Nanobody variants against a bacterial DUF1987 domain-containing protein

The target was a bacterial DUF1987 domain-containing protein: MDNLDITATETTPEIKFDFSNHHFLFGGESYPEHSDEFYRPILESIQQYSQNDSNEPATFVFKLTYFNSSSARVLMKLFELIDEMGENREINVEWHYHEEDDTMEEFGEDFSDDIENANFKLMSYSDD

The starting nanobody was: EVQLVESGGGLVQAGGSLRLSCVASGIDISNHFMAWYRQPPGNERDWVATIQGSNKLYADSVKGRFTVSRDNAKNTLYLQMNSLEPEDTATYYCWDVRHQIWGQGTLVTVSS

In silico complex, binder last:
């Protein structure tokens, strides 16, 4: 699969998928006007990736600073897919949040509670 | 100004073929993550196909019958539709994933 690179906009996150190195980045803010249509092709790309018989570890990195309720529903579907992949291979999830952002920390904790088959890590950062 | 303009729709008999075009202006779509959607009369939009680089994905209902492609020199996205069925009747839309831009759509009617 060719790598996917979608530059962020005011309302949509940066998406950087490196399929050959098994690295998947979501960054920025997510409140697209057409959430289902924006995310559907992105999720289908991950679904295709998941059907490959690979034993390589995969890493999903989330550096989101905001997301609306429709994006949250997409994230729940995505974490279900990630958890399913983790049944058969090593999956690492990094949830990055600003150390002062209690809301984003709580979202990370909530998603982590539902994950059984992946190594989910909450990772705070500061402005430096 | 960025625009996507679909064309190539029309009335066709079941078993026939059509090629849809989506011409982009105001933006170069050569490396863009692009999709085709369709909206059957009175129903919601359904995903049809996606193209990104050499990656091509298709909905199960169209696999083996539809082919998405791109001509960079013409800044144009294509959907080749073969073995058309009445259930393929819909308005077909081109979608630029990053820019969240729809075209006006092109109507395909497949008669039995």

The site on the target comprised an N-terminal stretch from Met1 to Thr12, a loop around His34, and a helix running from Asp36 to Gln48. The nanobody met it with all three CDRs and several framework residues. Numbering is sequential along each chain and follows no antibody scheme. All structures and changes in binding described here were computed, not measured. Each variant was compared with the baseline, the best design up to that point.

1. Phe33Leu + Leu57Ile ranked far better and became the baseline. In CDR1, Leu33 kept the phenylalanine's contacts with target Leu4 and Pro41 but gave up Ile6 and Ile42. In CDR2, Ile57 added target Ser45 to its packing against Glu44 and Gln48. Either side chain may have fitted the helix surface better; their contributions could not be separated.

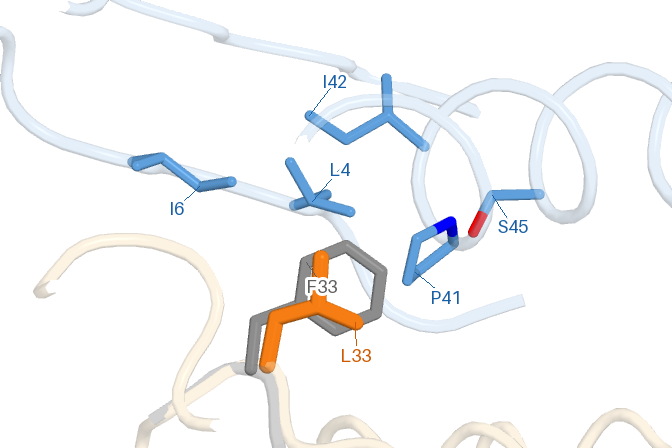
Phe33Leu beside target Leu4, Ile6, Pro41 and Ile42, with the old side chain gray, the new one orange and target residues blue. These views use one predicted model apiece and draw its polar contacts as dashes; the discussion ignores those that don't recur across predictions.

2. Ser54Lys + Arg98Ile was predicted to destabilize the complex greatly. Ser54 in CDR2 had hydrogen-bonded to target Asp2, which lysine only grazed despite its complementary charge. Arg98 in CDR3 had lain along target Ile6, Thr7 and Thr9, bonding to the backbone of Thr7 and Ala8. Isoleucine has no side-chain donor and made little contact there.

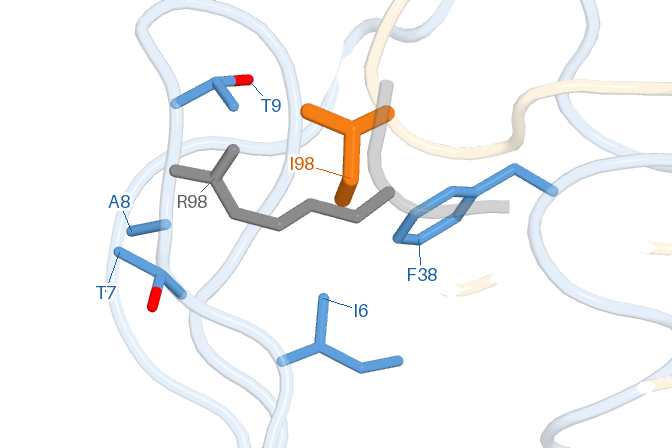
Arg98Ile beside target Ile6, Thr7, Ala8 and Thr9.

3. With Asn55Gly + Arg98Tyr, predicted affinity fell sharply. Asn55 in CDR2 had packed on target Met1 and Asp2 and bonded to the Asp2 backbone, whereas glycine held no lasting contact. Tyr98 traded the arginine's bonds for one to the target's Asp5 backbone and packed on Asp5 and Ile6. These new contacts evidently did not compensate.

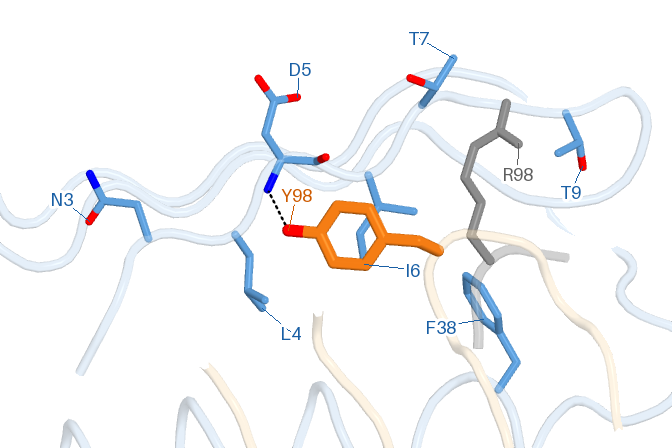
Arg98Tyr beside the target segment from Asn3 to Thr9.

4. Arg98Asn alone improved the modelled interface and was carried forward. Asparagine retained only the packing on target Ile6, while binder Lys56 gained a backbone hydrogen bond to target Gln48. The local contacts did not explain the gain, although a short polar side chain may have been less costly to hold in place than a long, flexible one.

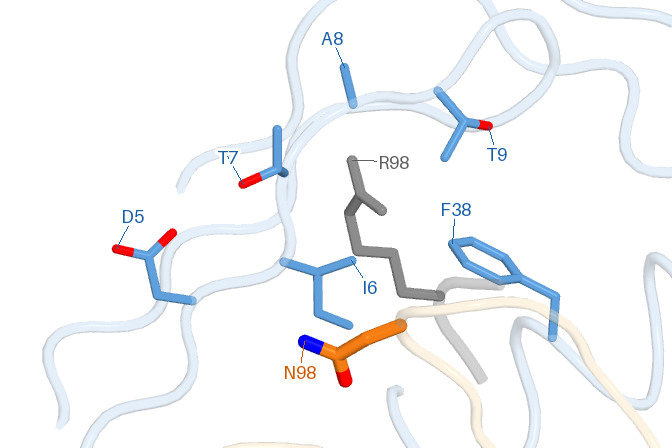
Arg98Asn beside target Ile6, Thr7, Ala8 and Thr9.

5. Ala35Lys ranked far worse. This CDR1 alanine had sat just within reach of target Pro41, and with lysine no reliable binding arrangement was found. There was probably too little room against the helix for a long, charged side chain.

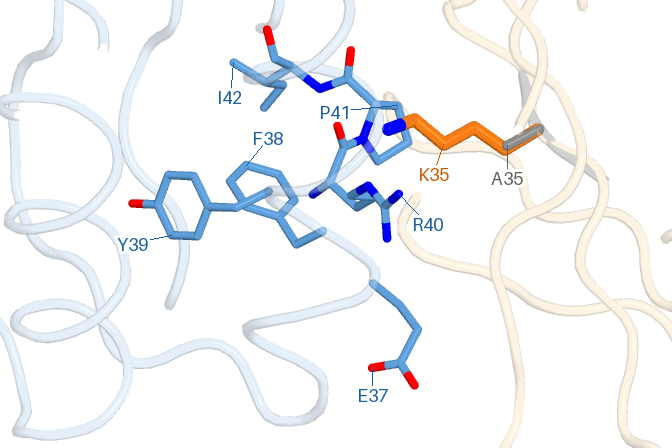
Ala35Lys laid onto the earlier design's pose, beside target residues Glu37 to Ile42.

6. The modelled interface deteriorated badly with Ser54Ile + Asn98Thr. Isoleucine lost the serine's hydrogen bonds to target Asp2, and position 98 moved from target Ile6 to Thr9. The whole nanobody shifted, taking its Leu33 off target Leu4 and Pro41. A new salt bridge between binder Asp46 and target Arg40 apparently could not offset these losses.

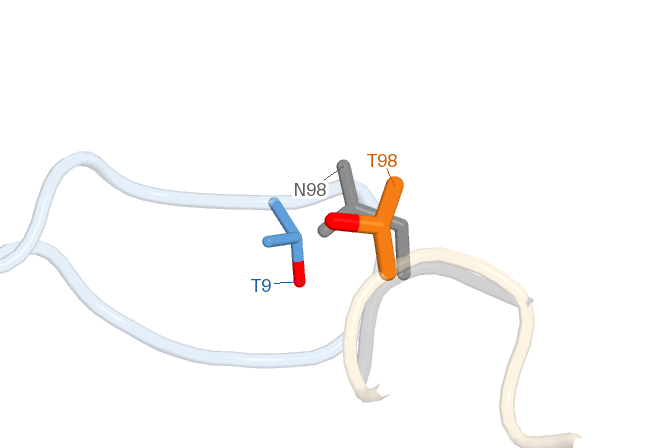
Asn98Thr near target Thr9, with the old binder laid onto the new pose.

7. Gln52Asn + His99Thr was predicted to stabilize the complex and became the baseline. In CDR2, Gln52 had packed on target Asp2 and Leu4 and bonded to the Asn3 backbone. The shorter asparagine bonded to the backbone of both Asp2 and Asn3. Neither residue at CDR3 position 99 held a steady contact, so Asn52 was the more visible explanation, though it was not tested alone.

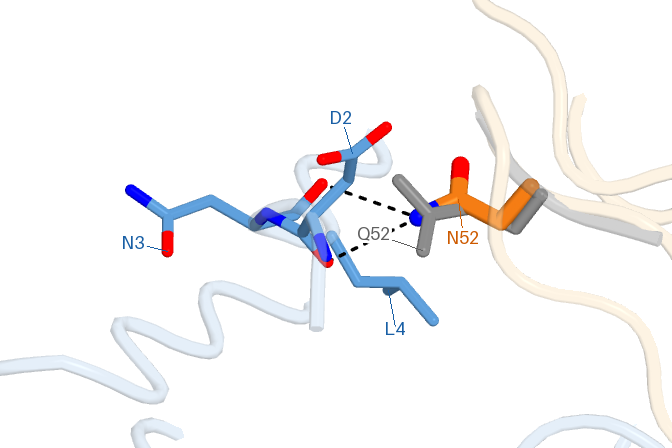
Gln52Asn beside target Asp2, Asn3 and Leu4.

8. Predicted affinity fell with Lys56Pro + Asn98Arg. Proline, which lacks a backbone NH, lost the bond that CDR2 Lys56 had made to target Gln48, and neighbouring Asn55 left target Met1. The restored Arg98 packed on target Ile6 and bonded to the Asp5 backbone, but arginine had already ranked below asparagine here, so both swaps may have contributed.

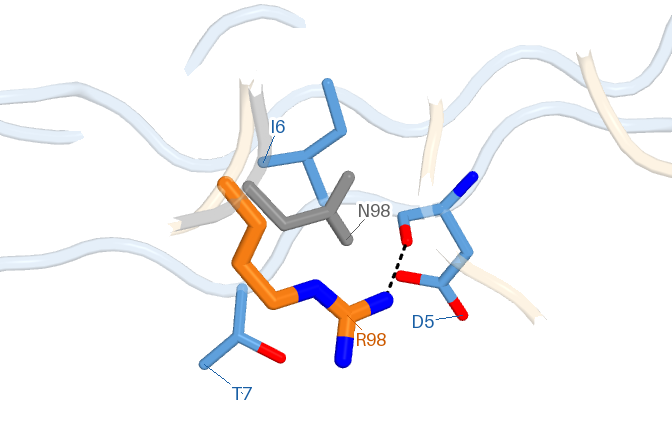
Asn98Arg beside target Asp5, Ile6 and Thr7.

9. Gly53Asn + Trp95Asn ranked far below the baseline. Trp95 in CDR3 had packed on target His34 and Glu37 and bonded to the Glu37 backbone; the small asparagine kept none of this. In CDR2, Asn53 packed on target Asp2, which glycine had only brushed, and binder Arg45 gained a salt bridge to Glu37. Loss of the broad indole ring was the likelier cause.

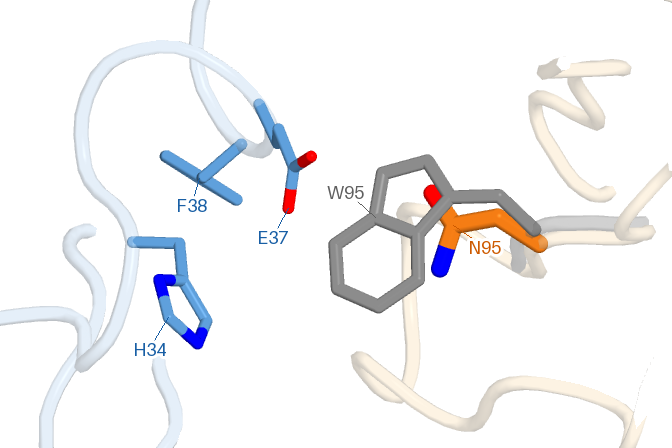
Trp95Asn beside target His34, Glu37 and Phe38.

10. Gly53Arg + Trp95Tyr left predicted affinity about the same, and the baseline was retained. Tyrosine lost the tryptophan's hydrogen bond and its contact with target His34 but packed on Glu37 and Phe38. Arg53 lay against target Asp2, and binder Gln100 gained a bond to target Thr12. Another aromatic ring therefore seemed acceptable at 95, at least alongside Arg53.

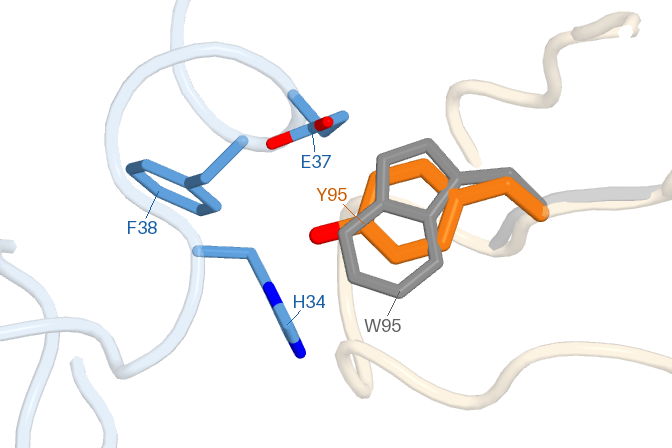
Trp95Tyr beside target His34, Glu37 and Phe38.

11. Ile57Glu was predicted to destabilize the complex severely. Isoleucine had covered target Glu44, Ser45 and Gln48. Glutamate hydrogen-bonded to Gln48 but brought its negative charge close to Glu44, and binder Lys56 lost its own bond to Gln48. Repulsion and reduced packing probably outweighed the new bond.

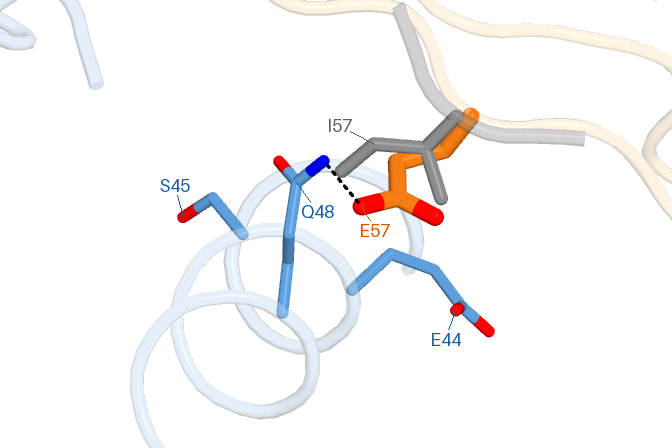
Ile57Glu beside target Glu44, Ser45 and Gln48.

12. Asn55Pro ranked worse. Proline kept the asparagine's contact with target Met1 and also reached Gln48, but the bonds on either side changed. Binder Ser54 exchanged its side-chain bond to target Asp2 for one between backbones, and Lys56 lost its bond to target Gln48. The rigid ring may have reshaped CDR2 unfavorably.

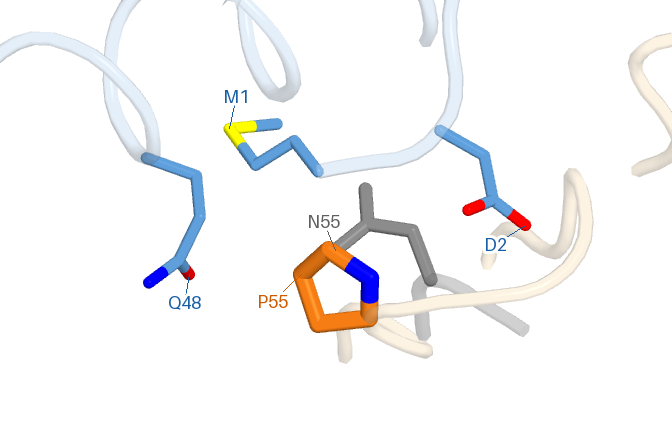
Asn55Pro beside target Met1, Asp2 and Gln48.

13. With Ser54Arg + Gln100Thr the ranking was essentially unchanged, and neither swap was kept. Arg54 preserved the backbone bond to target Asp2 and added a salt bridge with it. In CDR3, Gln100 had bonded to target Thr11 and packed on Thr12 and Phe38; the shorter threonine reached only Phe38. A gain and a loss may have cancelled.

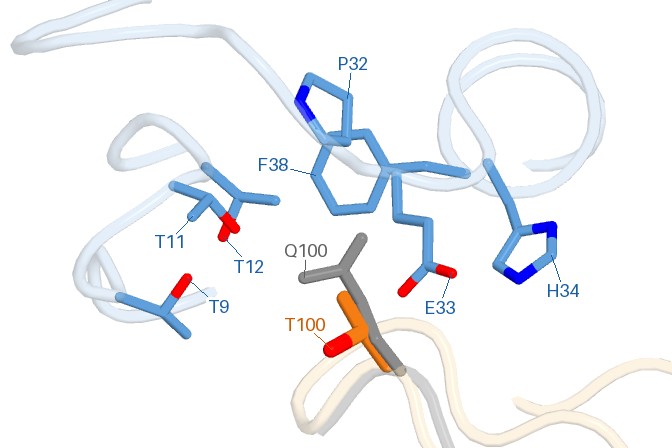
Gln100Thr beside target Thr11, Thr12 and Phe38.

14. Predicted affinity fell steeply with Lys56Val + Ile57Leu. Val56 lost the backbone bond to target Gln48, and Leu57 kept Glu44 and Gln48 but not Ser45. Binder Trp95 also left target His34. The result was consistent with a preference for β-branched isoleucine at 57, but valine could equally have been responsible.

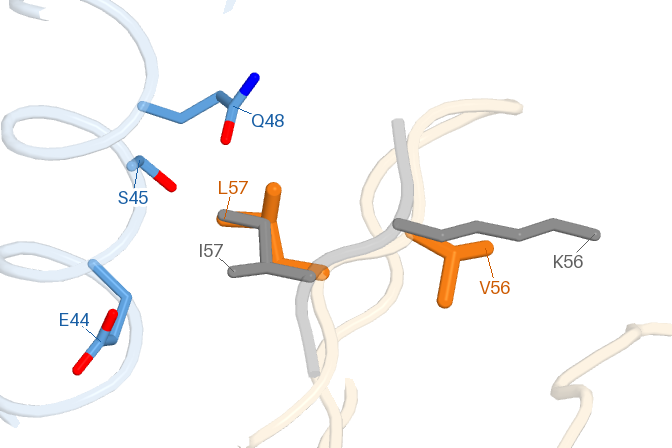
Lys56Val and Ile57Leu beside target Glu44, Ser45 and Gln48.

15. Trp95Glu + Asn98Ala caused a large deterioration in the modelled interface. Ala98 still packed on target Ile6, as asparagine had. Glu95, however, scarcely reached target Glu37 and lost His34 altogether. Replacing an aromatic ring with an acid near another acid was the more plausible cause, although the swaps were not separated.

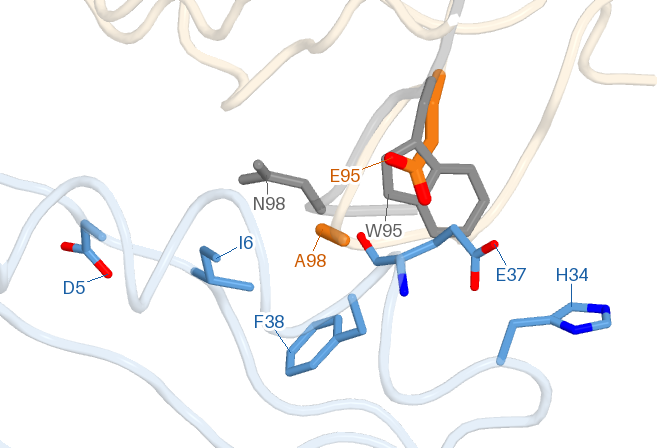
Trp95Glu and Asn98Ala beside target Ile6, His34, Glu37 and Phe38.

16. Lys56Ile + Gln100Ala was predicted to destabilize the complex. Ile56 lost the bond to target Gln48, and alanine was too short to keep the glutamine's contacts with target Thr11, Thr12 and Phe38. Binder Trp95 and Val97 gained packing on target Phe38 and Ile42, respectively, which apparently did not repay the lost polar contacts.

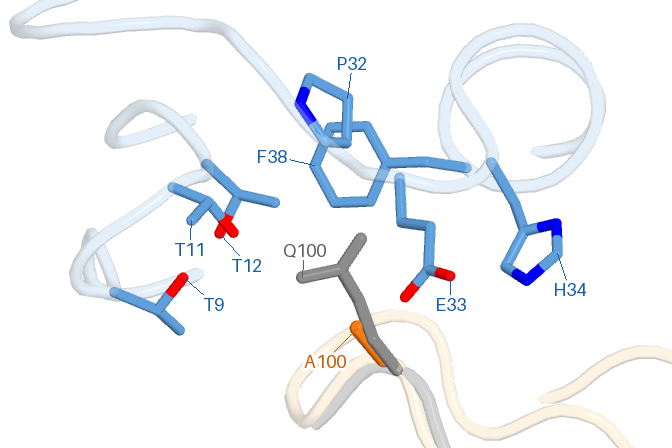
Gln100Ala beside target Thr11, Thr12 and Phe38.

17. Asn55Leu lowered predicted affinity. Leucine packed on target Met1 just as asparagine had, but binder Lys56 and Ile57 both lost their hold on target Gln48. As with proline, the cost seemed to lie in the neighbouring residues, suggesting that asparagine helped to position the loop.

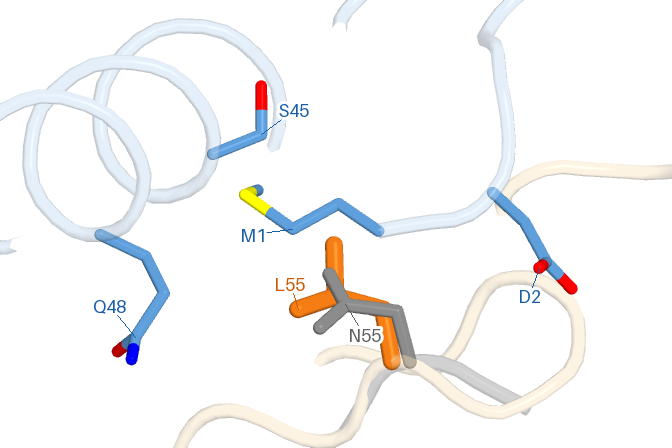
Asn55Leu beside target Met1, Asp2, Ser45 and Gln48.

18. Asn52Trp ranked about level with the baseline and was not adopted. Tryptophan kept a bond to the target's Asp2 backbone and spread over Met1, Asp2, Leu4, Phe19 and Ser45. The bond to target Asn3 disappeared, as did that from binder Lys56 to target Gln48. Broader packing appeared only to balance the lost hydrogen bonds.

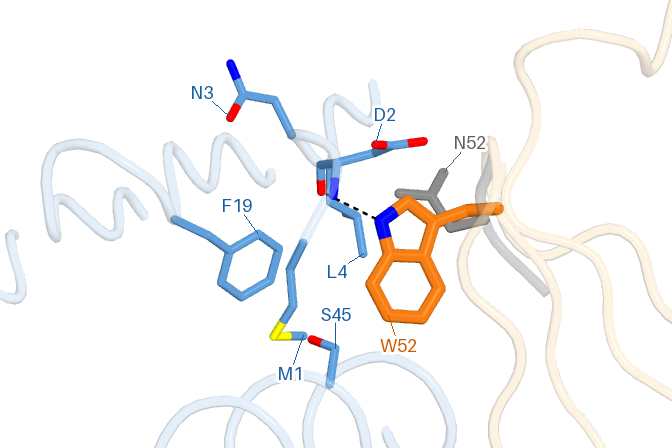
Asn52Trp beside target Met1, Asp2, Asn3, Leu4, Phe19 and Ser45.

19. Asn55Gly alone ranked far worse. Glycine lost the contact with target Met1, and the nanobody shifted: its Leu33 left target Leu4 and Pro41, and its Thr50 left Pro41. Added flexibility may have loosened CDR2. This swap could also have accounted for much of the decline in variant 3.

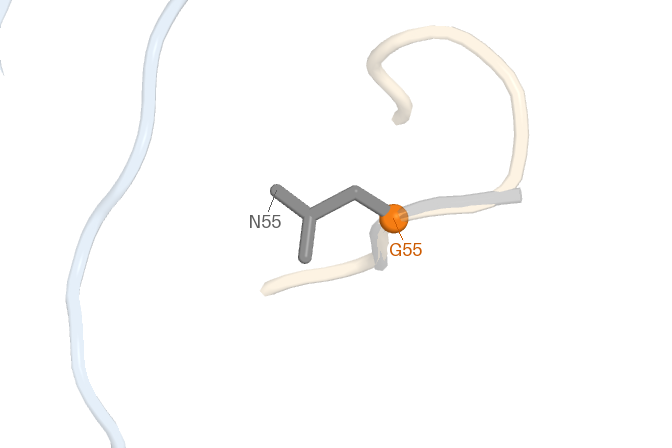
Asn55Gly, with the old binder laid onto the new pose and no target residue close enough to be drawn.

The best design was variant 7, which carried Phe33Leu + Gln52Asn + Leu57Ile + Arg98Asn + His99Thr. It ranked far better than the starting nanobody, and its interface was predicted with confidence.

Its sequence was: EVQLVESGGGLVQAGGSLRLSCVASGIDISNHLMAWYRQPPGNERDWVATINGSNKIYADSVKGRFTVSRDNAKNTLYLQMNSLEPEDTATYYCWDVNTQIWGQGTLVTVSS

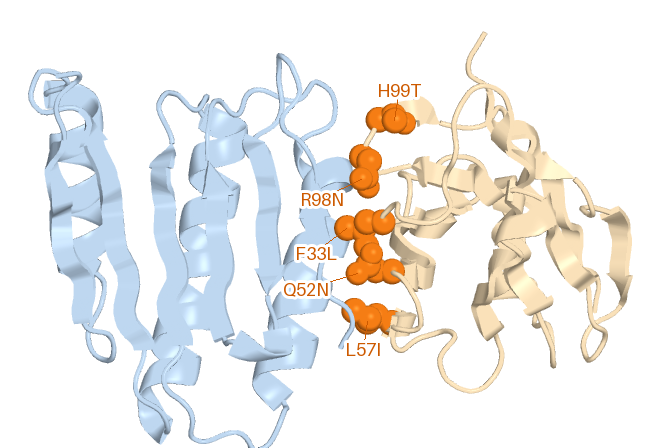
The final complex, with the target pale blue, the binder pale orange and side chains that differ from the start as orange spheres.

Along the target helix, the predictions favored close packing by uncharged side chains. Binder Leu33, Thr50 and Val97 surrounded target Pro41, with room nearby for Ala35 but apparently not for lysine. Framework Trp47 covered target Arg40 and Glu44, and Ile57 spanned target Glu44, Ser45 and Gln48. Target Glu37 was met by binder Tyr37, Trp102 and an aromatic residue at 95, where tryptophan and tyrosine both appeared to serve.

At the target's N-terminal stretch, the predictions favored mostly short polar residues: Asn52 against the Asp2 and Asn3 backbone, Ser54 bonding to Asp2, Asn55 beside Met1 and Asn98 on Ile6. Tryptophan at 52 and arginine at 54 appeared tolerated but brought no net gain. Binder Lys56 and Gln100 seemed worth keeping for their bonds to target Gln48 and Thr11, although neither was changed alone.

The predictions weighed against glycine, proline or leucine at 55, glutamate at 57, and a nonaromatic residue at 95, the last seen only in paired swaps. Additional contacts were no guarantee of higher predicted affinity, especially when they came at the expense of existing ones nearby.